# Substitutions in a helical minibinder against ribosomal protein bS20

The target, small ribosomal subunit protein bS20 from a Chloroflexota bacterium: MPSEKARRTSVKKAERNKATRSLAKSIVSRTRKAIASGDMEAANTANAEAASVLDKAVKKGSLHPNNAARRKSRLATQVSRLV

The starting minibinder, 94 residues long: MPRRGERRSFEELIADLERLRGLADYLNSELEETKREIREFARRYRELRRRGDERGARRAAAAYRILRNFERNIRRIFRKIAEKMAEIEREMRS

Backbone model:
Amino acid sequence: MPSEKARRTSVKKAERNKATRSLAKSIVSRTRKAIASGDMEAANTANAEAASVLDKAVKKGSLHPNNAARRKSRLATQVSRLV
Amino acid sequence: MPRRGERRSFEELIADLERLRGLADYLNSELEETKREIREFARRYRELRRRGDERGARRAAAAYRILRNFERNIRRIFRKIAEKMAEIEREMRS
């Protein structure tokens, strides 16, 4: 039987993955609505916003932007692995 | 025991691969829909030009350009996903 901690970690990651897909769907939907409106400025703005949001969604699970030291806010997890 | 502050567990790496794969699958469906829309607006443009509807043709061309830019952005994000997944796979070997 897996440990309680391993189970919680698995559930948390599954919820984060679902949130990532939901965010992507939301921003794509807004972009398509702007395109359908025929408002060129709104459509271009929404398209740029969608690109930015999707770029961030790709990076969300990564530990490496340029600030590995700032990941120390997750220190409790790292300390528990040091036993 | 962590070797460096940025190192992730194998379970974390697998979860990130699954997240990125799910995002890629979703974006692939959006890419296919966008390609269909691009073809549709190209067709509308030709028909409106043929009819002499200059204003309608300009609107179709504008929608076409925005959809092509949207397609380009989706393809760029696909490349970033592939690059990130390759990075994760290399980390799993280290």

The site lay along the target's helices, where hydrophobic Val28, Ile35, Leu54 and Val58 ran beside polar Arg32, Asn47 and Asp55. The binder covered it with two helices. All structures and outcomes here were computed rather than measured, and real binding may differ. Each design added substitutions to the incumbent, the best binder so far.

## The two helices and their edges

Design 1 (E6Q, R7S, A62L, F70Y) was predicted to be strongly affinity-lowering. In helix 2, Tyr70 kept the phenylalanine's packing against target Thr31 and Asn47 but lost Val28, while Leu62 still met target Met40. Positions 6 and 7 stayed out of steady contact. The added hydroxyl may have fitted poorly, though it was not tested alone.

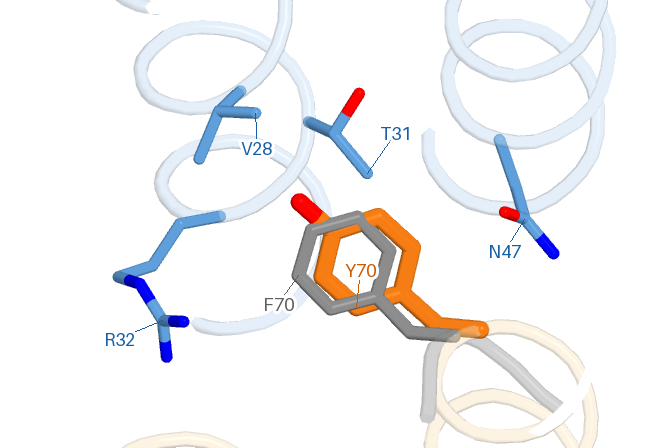
F70Y beside target Val28, Thr31, Arg32 and Asn47, with the old side chain gray, the new one orange and target residues blue. Only one of the repeated predictions is pictured each time, with dashes for its possible hydrogen bonds; the discussion ignores those that don't recur across predictions.

Against the target, design 2 (E12D, L27I) made for an essentially unchanged binder in the model. In helix 1, Ile27 rested on target Leu54 as leucine had, and Asp12 turned a marginal contact with target Lys13 into a salt bridge. Binder Arg19 lost target Thr20. Neither substitution was kept.

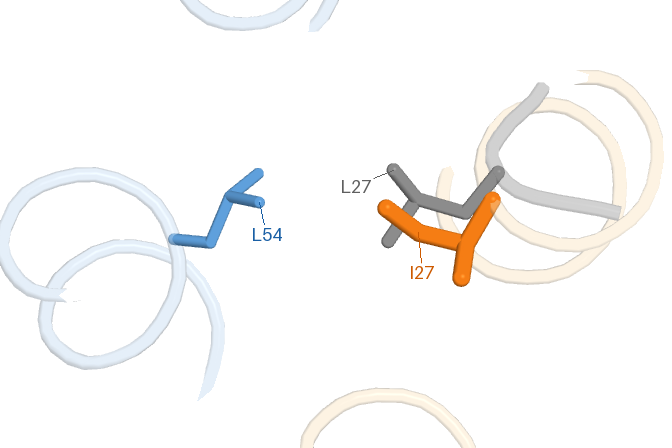
L27I beside target Leu54.

From what the model said, design 3 (P2N, L20F, E30M, N73T) likely diminished binding severely. The binder could not be placed reliably. Previously, Glu30 had formed a salt bridge with target Arg32, Asn73 had hydrogen-bonded to target Asn47, and Leu20 had touched target Val58. Methionine cannot form that salt bridge, which was one possible cause.

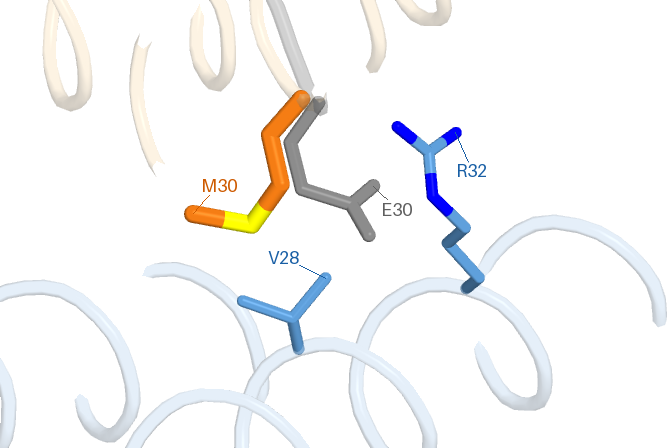
E30M, laid onto the earlier pose, with target Val28 and Arg32.

In design 4 (A15K, E33W), predicted recognition of the target was far poorer than in the incumbent. Ala15 had sat against target Lys13, and Glu33 against target Arg32. No dependable complex emerged, so repulsion between lysines and crowding by tryptophan remained conjectures.

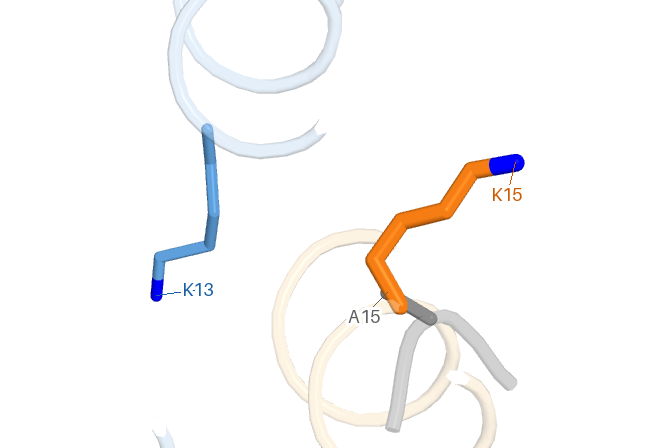
A15K beside target Lys13.

Design 5 (R7S, S9T, E18L) was expected to roughly keep the incumbent's affinity. Positions 7 and 9, early in helix 1, made no lasting contact before or after, and Leu18 gave up only a faint touch on target Asn17. The binder shifted, and the incumbent stood.

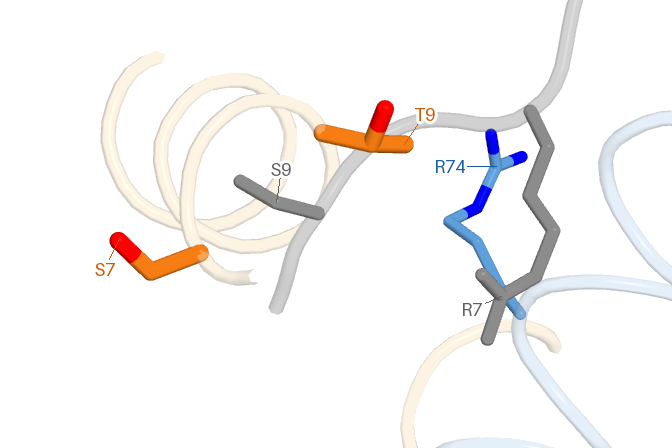
R7S and S9T near target Arg74, with the old binder laid onto the new pose.

Design 6 (R7M, E18N, N73S) was computed to be affinity-lowering. Asn73 had hydrogen-bonded to target Asn47 and packed against Ala51, but in the shifted complex serine only grazed them. Its shorter reach was a plausible cause, since Met7 and Asn18 hardly engaged the target.

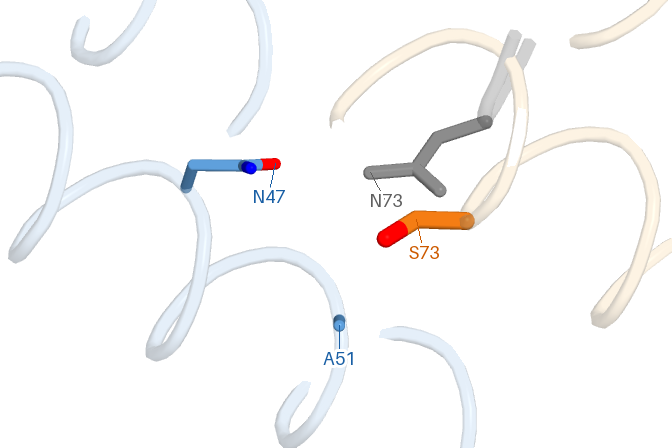
N73S beside target Asn47 and Ala51.

Design 7 (R8N, A62M, I77V) made for a predicted binder about level with the incumbent, and was not kept. Asn8 lost target Gly61 and Leu63, the smaller Val77 held target Leu54 but not Asp55, and Met62 stayed on target Met40. As the binder moved, new hydrogen bonds from Asp16 to target Ser62 and from Arg19 to the backbone of target Lys60 may have compensated.

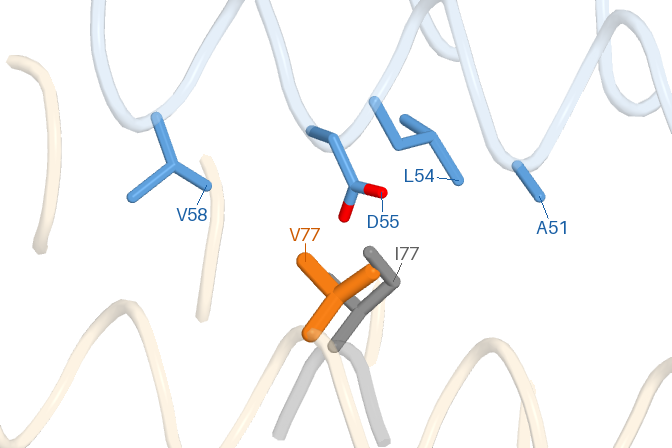
I77V among target Ala51, Leu54, Asp55 and Val58.

## Helix 1 and the surface around target Arg32

According to the model, design 8 (E6K, E37N) likely weakened binding. Neutral Asn37 could not keep the glutamate's salt bridge to target Arg32, and binder Thr34 lost its hydrogen bond to the same arginine. Position 6 had no stable contact either way, which pointed to the missing charge at 37.

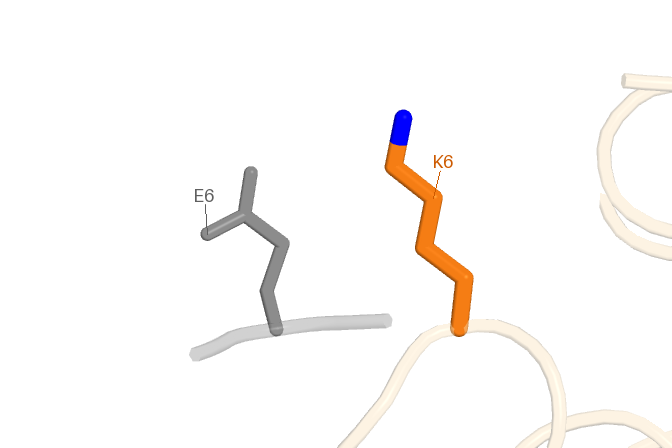
E6K, with the old binder laid onto the new pose and no target residue near enough to draw.

In design 9 (R8K, A15L, E30L, K84M), modelled recognition fell below the incumbent's. Leu30 still covered target Val28 but lost the salt bridge and backbone hydrogen bond to Arg32. Binder positions 8, 15 and 84 also lost hydrogen bonds, to target Gly61, Asn17 and Ser62 respectively. New packing elsewhere apparently did not repay these polar losses.

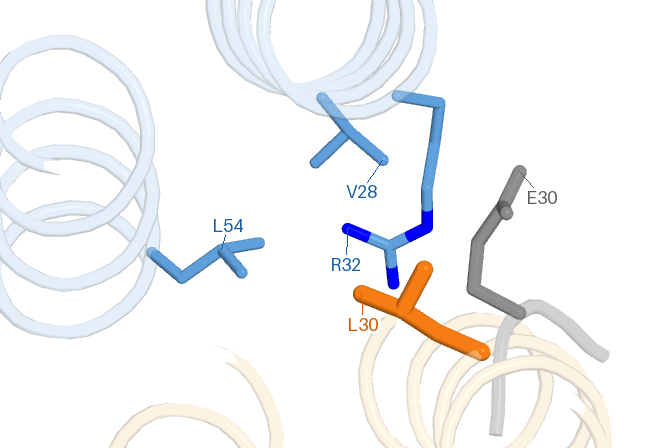
E30L with target Val28, Arg32 and Leu54.

Design 10 (P2T, E12D, L20V) was predicted to retain about the same affinity, and the incumbent remained. The shorter Val20 scarcely reached target Val58, suggesting that the leucine's packing there was dispensable. Asp12 only brushed target Lys13 this time, and Thr2 lost a glancing contact with target Arg81.

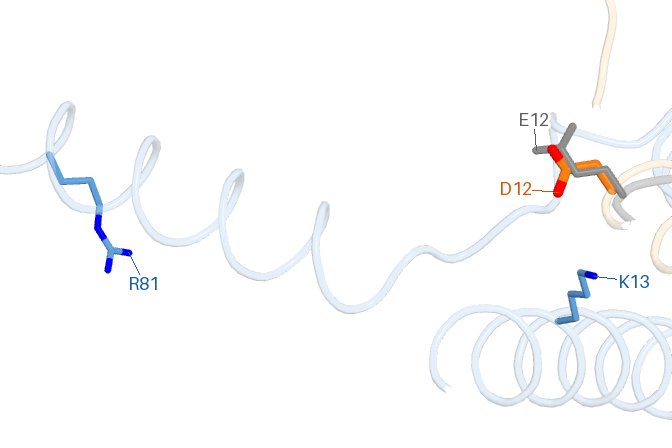
E12D with target Lys13 and Arg81.

Design 11 (L23K, L27N, E33F, T34S) was modelled as sharply affinity-lowering, with no trustworthy placement. Leu23 and Leu27 had covered target Ala57 and Leu54, while Glu33 and Thr34 had met target Arg32. Putting polar side chains on that hydrophobic patch was probably costly, although the effects could not be separated.

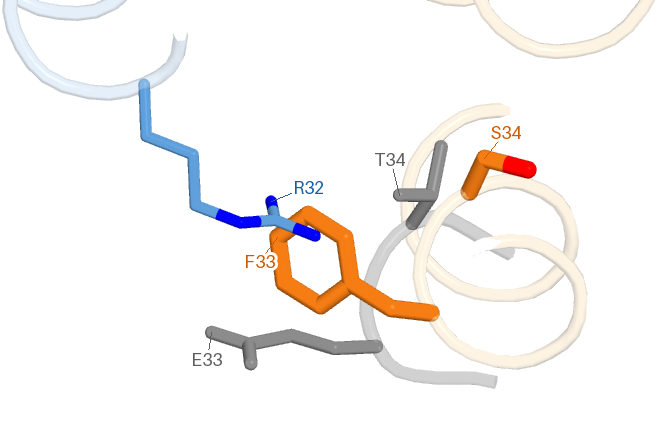
E33F and T34S, laid onto the earlier pose, beside target Arg32.

## Contacts along both helices

Design 12 (Y26P, E37D, I77H) made for a much worse binder in the prediction, and its position was unresolved. Tyr26 had lain against target Ala24 and Lys25, Glu37 had paired with target Arg32, and Ile77 had met target Leu54 and Asp55. Proline may have disrupted helix 1, with the shorter acid and the polar histidine as further suspects.

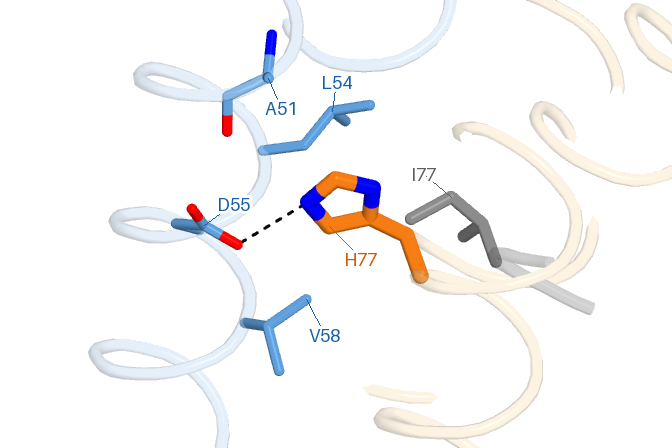
I77H among target Ala51, Leu54, Asp55 and Val58.

By the model's account, design 13 (R8Q, F70E) likely had little effect on binding, and it was not adopted. Glu70 exchanged the ring's packing on target Val28, Thr31 and Asn47 for a salt bridge to Arg32, perhaps an even trade. Gln8 let go of target Gly61 and Leu63.

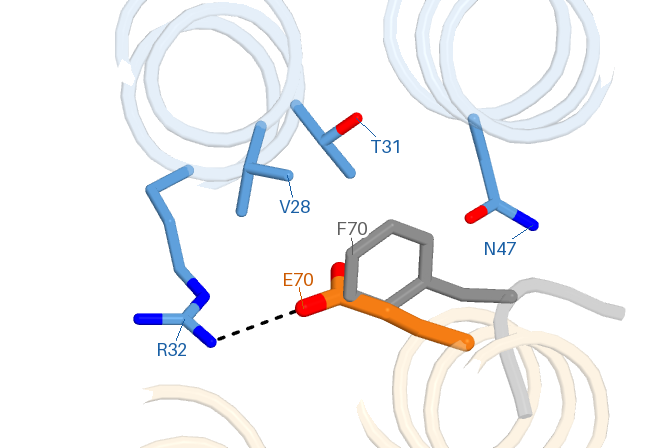
F70E with target Val28, Thr31, Arg32 and Asn47.

In design 14 (P2S, R19P, K80E), computed recognition was far poorer than in the incumbent, and no bound arrangement was convincing. Arg19 had hydrogen-bonded to the backbone of target Ala57 and Val58, which helix-breaking proline cannot do. Lys80 had paired with target Asp55, which glutamate would tend to repel. Either could have explained the drop.

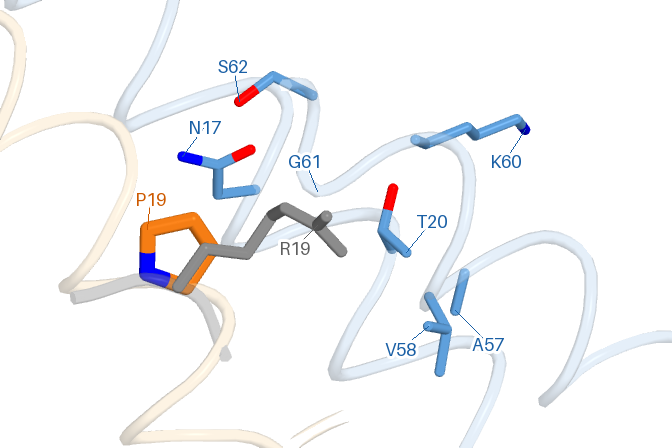
R19P near target Asn17, Thr20, Ala57, Val58 and Lys60.

Design 15 (P2R, E6R, I66Q, F70Y) was expected to lose affinity. Gln66 gained a hydrogen bond to target Asn47 but left Met40, Tyr70 retained only target Thr31, and neither new arginine found a steady partner. As in design 1, tyrosine at 70 coincided with loss of binder Glu30's backbone hydrogen bond to target Arg32.

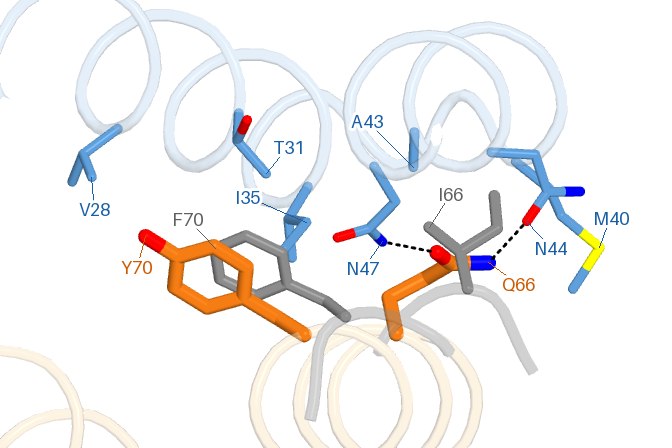
I66Q and F70Y with target Val28, Thr31, Ile35, Met40 and Asn47.

Design 16 (R3P, R19Y, Y26F, F70H) was predicted to be affinity-enhancing and became the incumbent. Tyr19 kept a hydrogen bond to the backbone of target Ala57 and packed against Asn17, Arg21, Ala57 and Gly61. Phe26 traded target Ala24 for Val28, His70 hydrogen-bonded to target Asn47, and Pro3 made no stable contact. The binder shifted, pairing Asp16 with target Lys13. Rings that both pack and hydrogen-bond may have suited these partly polar patches, but no substitution could be credited alone.

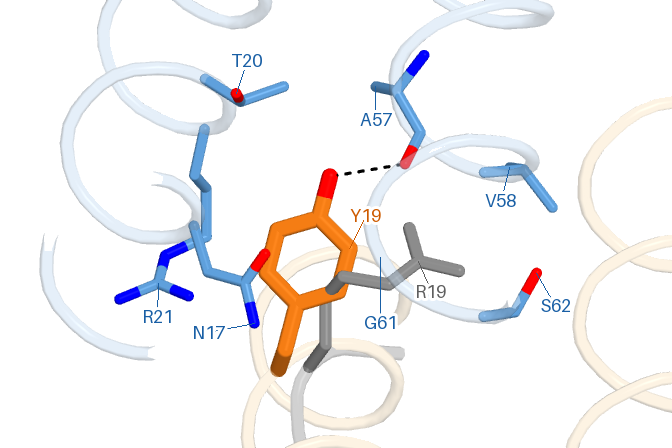
R19Y among target Asn17, Thr20, Arg21, Ala57 and Gly61.

Against the target, design 17 (E6L, F26M) made for a better predicted binder than design 16, and both substitutions were carried forward. Met26 lay on target Ala24 and Lys25, where phenylalanine had met Lys25 and Val28. Leu6 dropped a contact that Glu6 had made with target Asn67 in design 16. Methionine's flexibility may have helped, but the contacts did not clearly explain the gain.

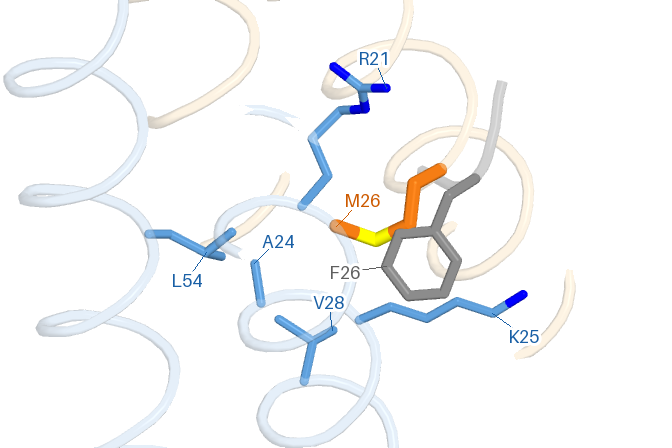
F26M with target Arg21, Ala24, Lys25, Val28 and Leu54.

Design 18 (I66G, N69I, H70L) was expected to gain affinity over design 17, and replaced it. Leu70 gave up the histidine's hydrogen bonds but extended its packing from target Val28 and Thr31 to Arg32 and Ile35. Gly66 exchanged the isoleucine's packing for a backbone hydrogen bond to target Asn47, which Ile69 now leaned on where asparagine had only grazed it. Binder Phe41, Ala63 and Ile77 picked up target Ala36, Ile35 and Val58 respectively, while binder Leu27 left target Leu54. Removing bulk at 66 may have let helix 2 reseat, though the substitutions were only tested together.

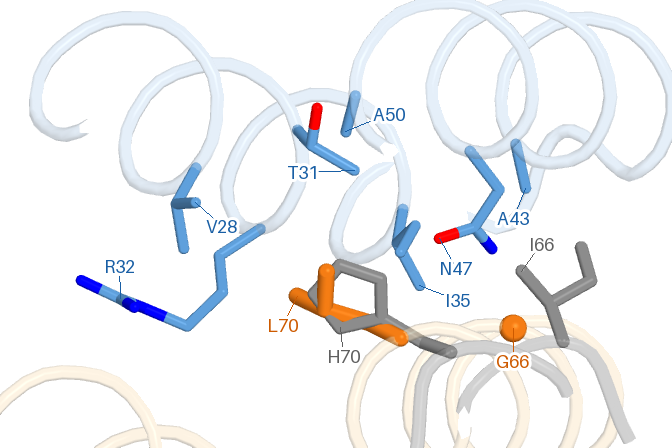
H70L and I66G with target Val28, Thr31, Arg32, Ile35 and Asn47.

## The whole interface

Design 18 was the best overall, with a confidently modelled interface and far better predicted binding than the start. It carried R3P, E6L, R19Y, Y26M, I66G, N69I and F70L.

Its sequence: MPPRGLRRSFEELIADLEYLRGLADMLNSELEETKREIREFARRYRELRRRGDERGARRAAAAYRGLRILERNIRRIFRKIAEKMAEIEREMRS

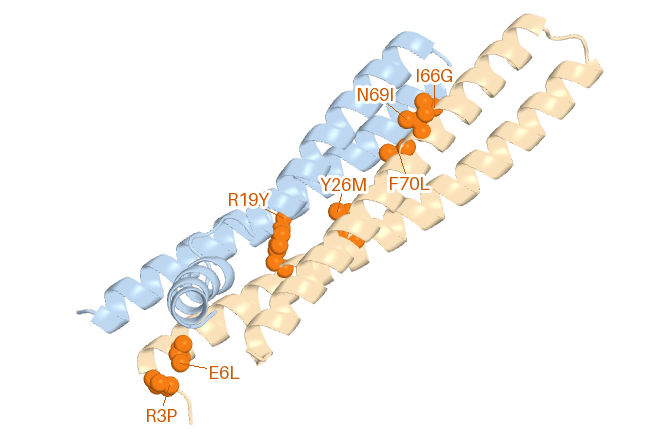
The final complex, with the target pale blue, the binder pale orange and side chains that differ from the start as orange spheres.

The predictions favored a hydrophobic face bordered by complementary charges. Binder Glu30 and Glu37 paired with target Arg32, Arg76 and Lys80 with target Asp55, and Asp16 with target Lys13. Nonpolar Leu23, Ile77 and Ile81 gathered around target Val58, while Leu67 and Leu70 covered target Ile35.

They also favored, always in combination with other changes, tyrosine at binder position 19 for packing and a hydrogen bond, flexible methionine at 26, and glycine at 66 with isoleucine at 69 against target Asn47. Position 70 accepted varied chemistry, with leucine in the best design and tyrosine only in poorer ones. Positions 7 to 9, 12 and 18 appeared tolerant.

The changes to avoid, judged from designs with several substitutions, were replacing the glutamates at 30 or 37, reversing the charge at 80, making 23 and 27 polar, enlarging Ala15, swapping Asn73 for serine or threonine in the starting interface, and putting proline inside helix 1.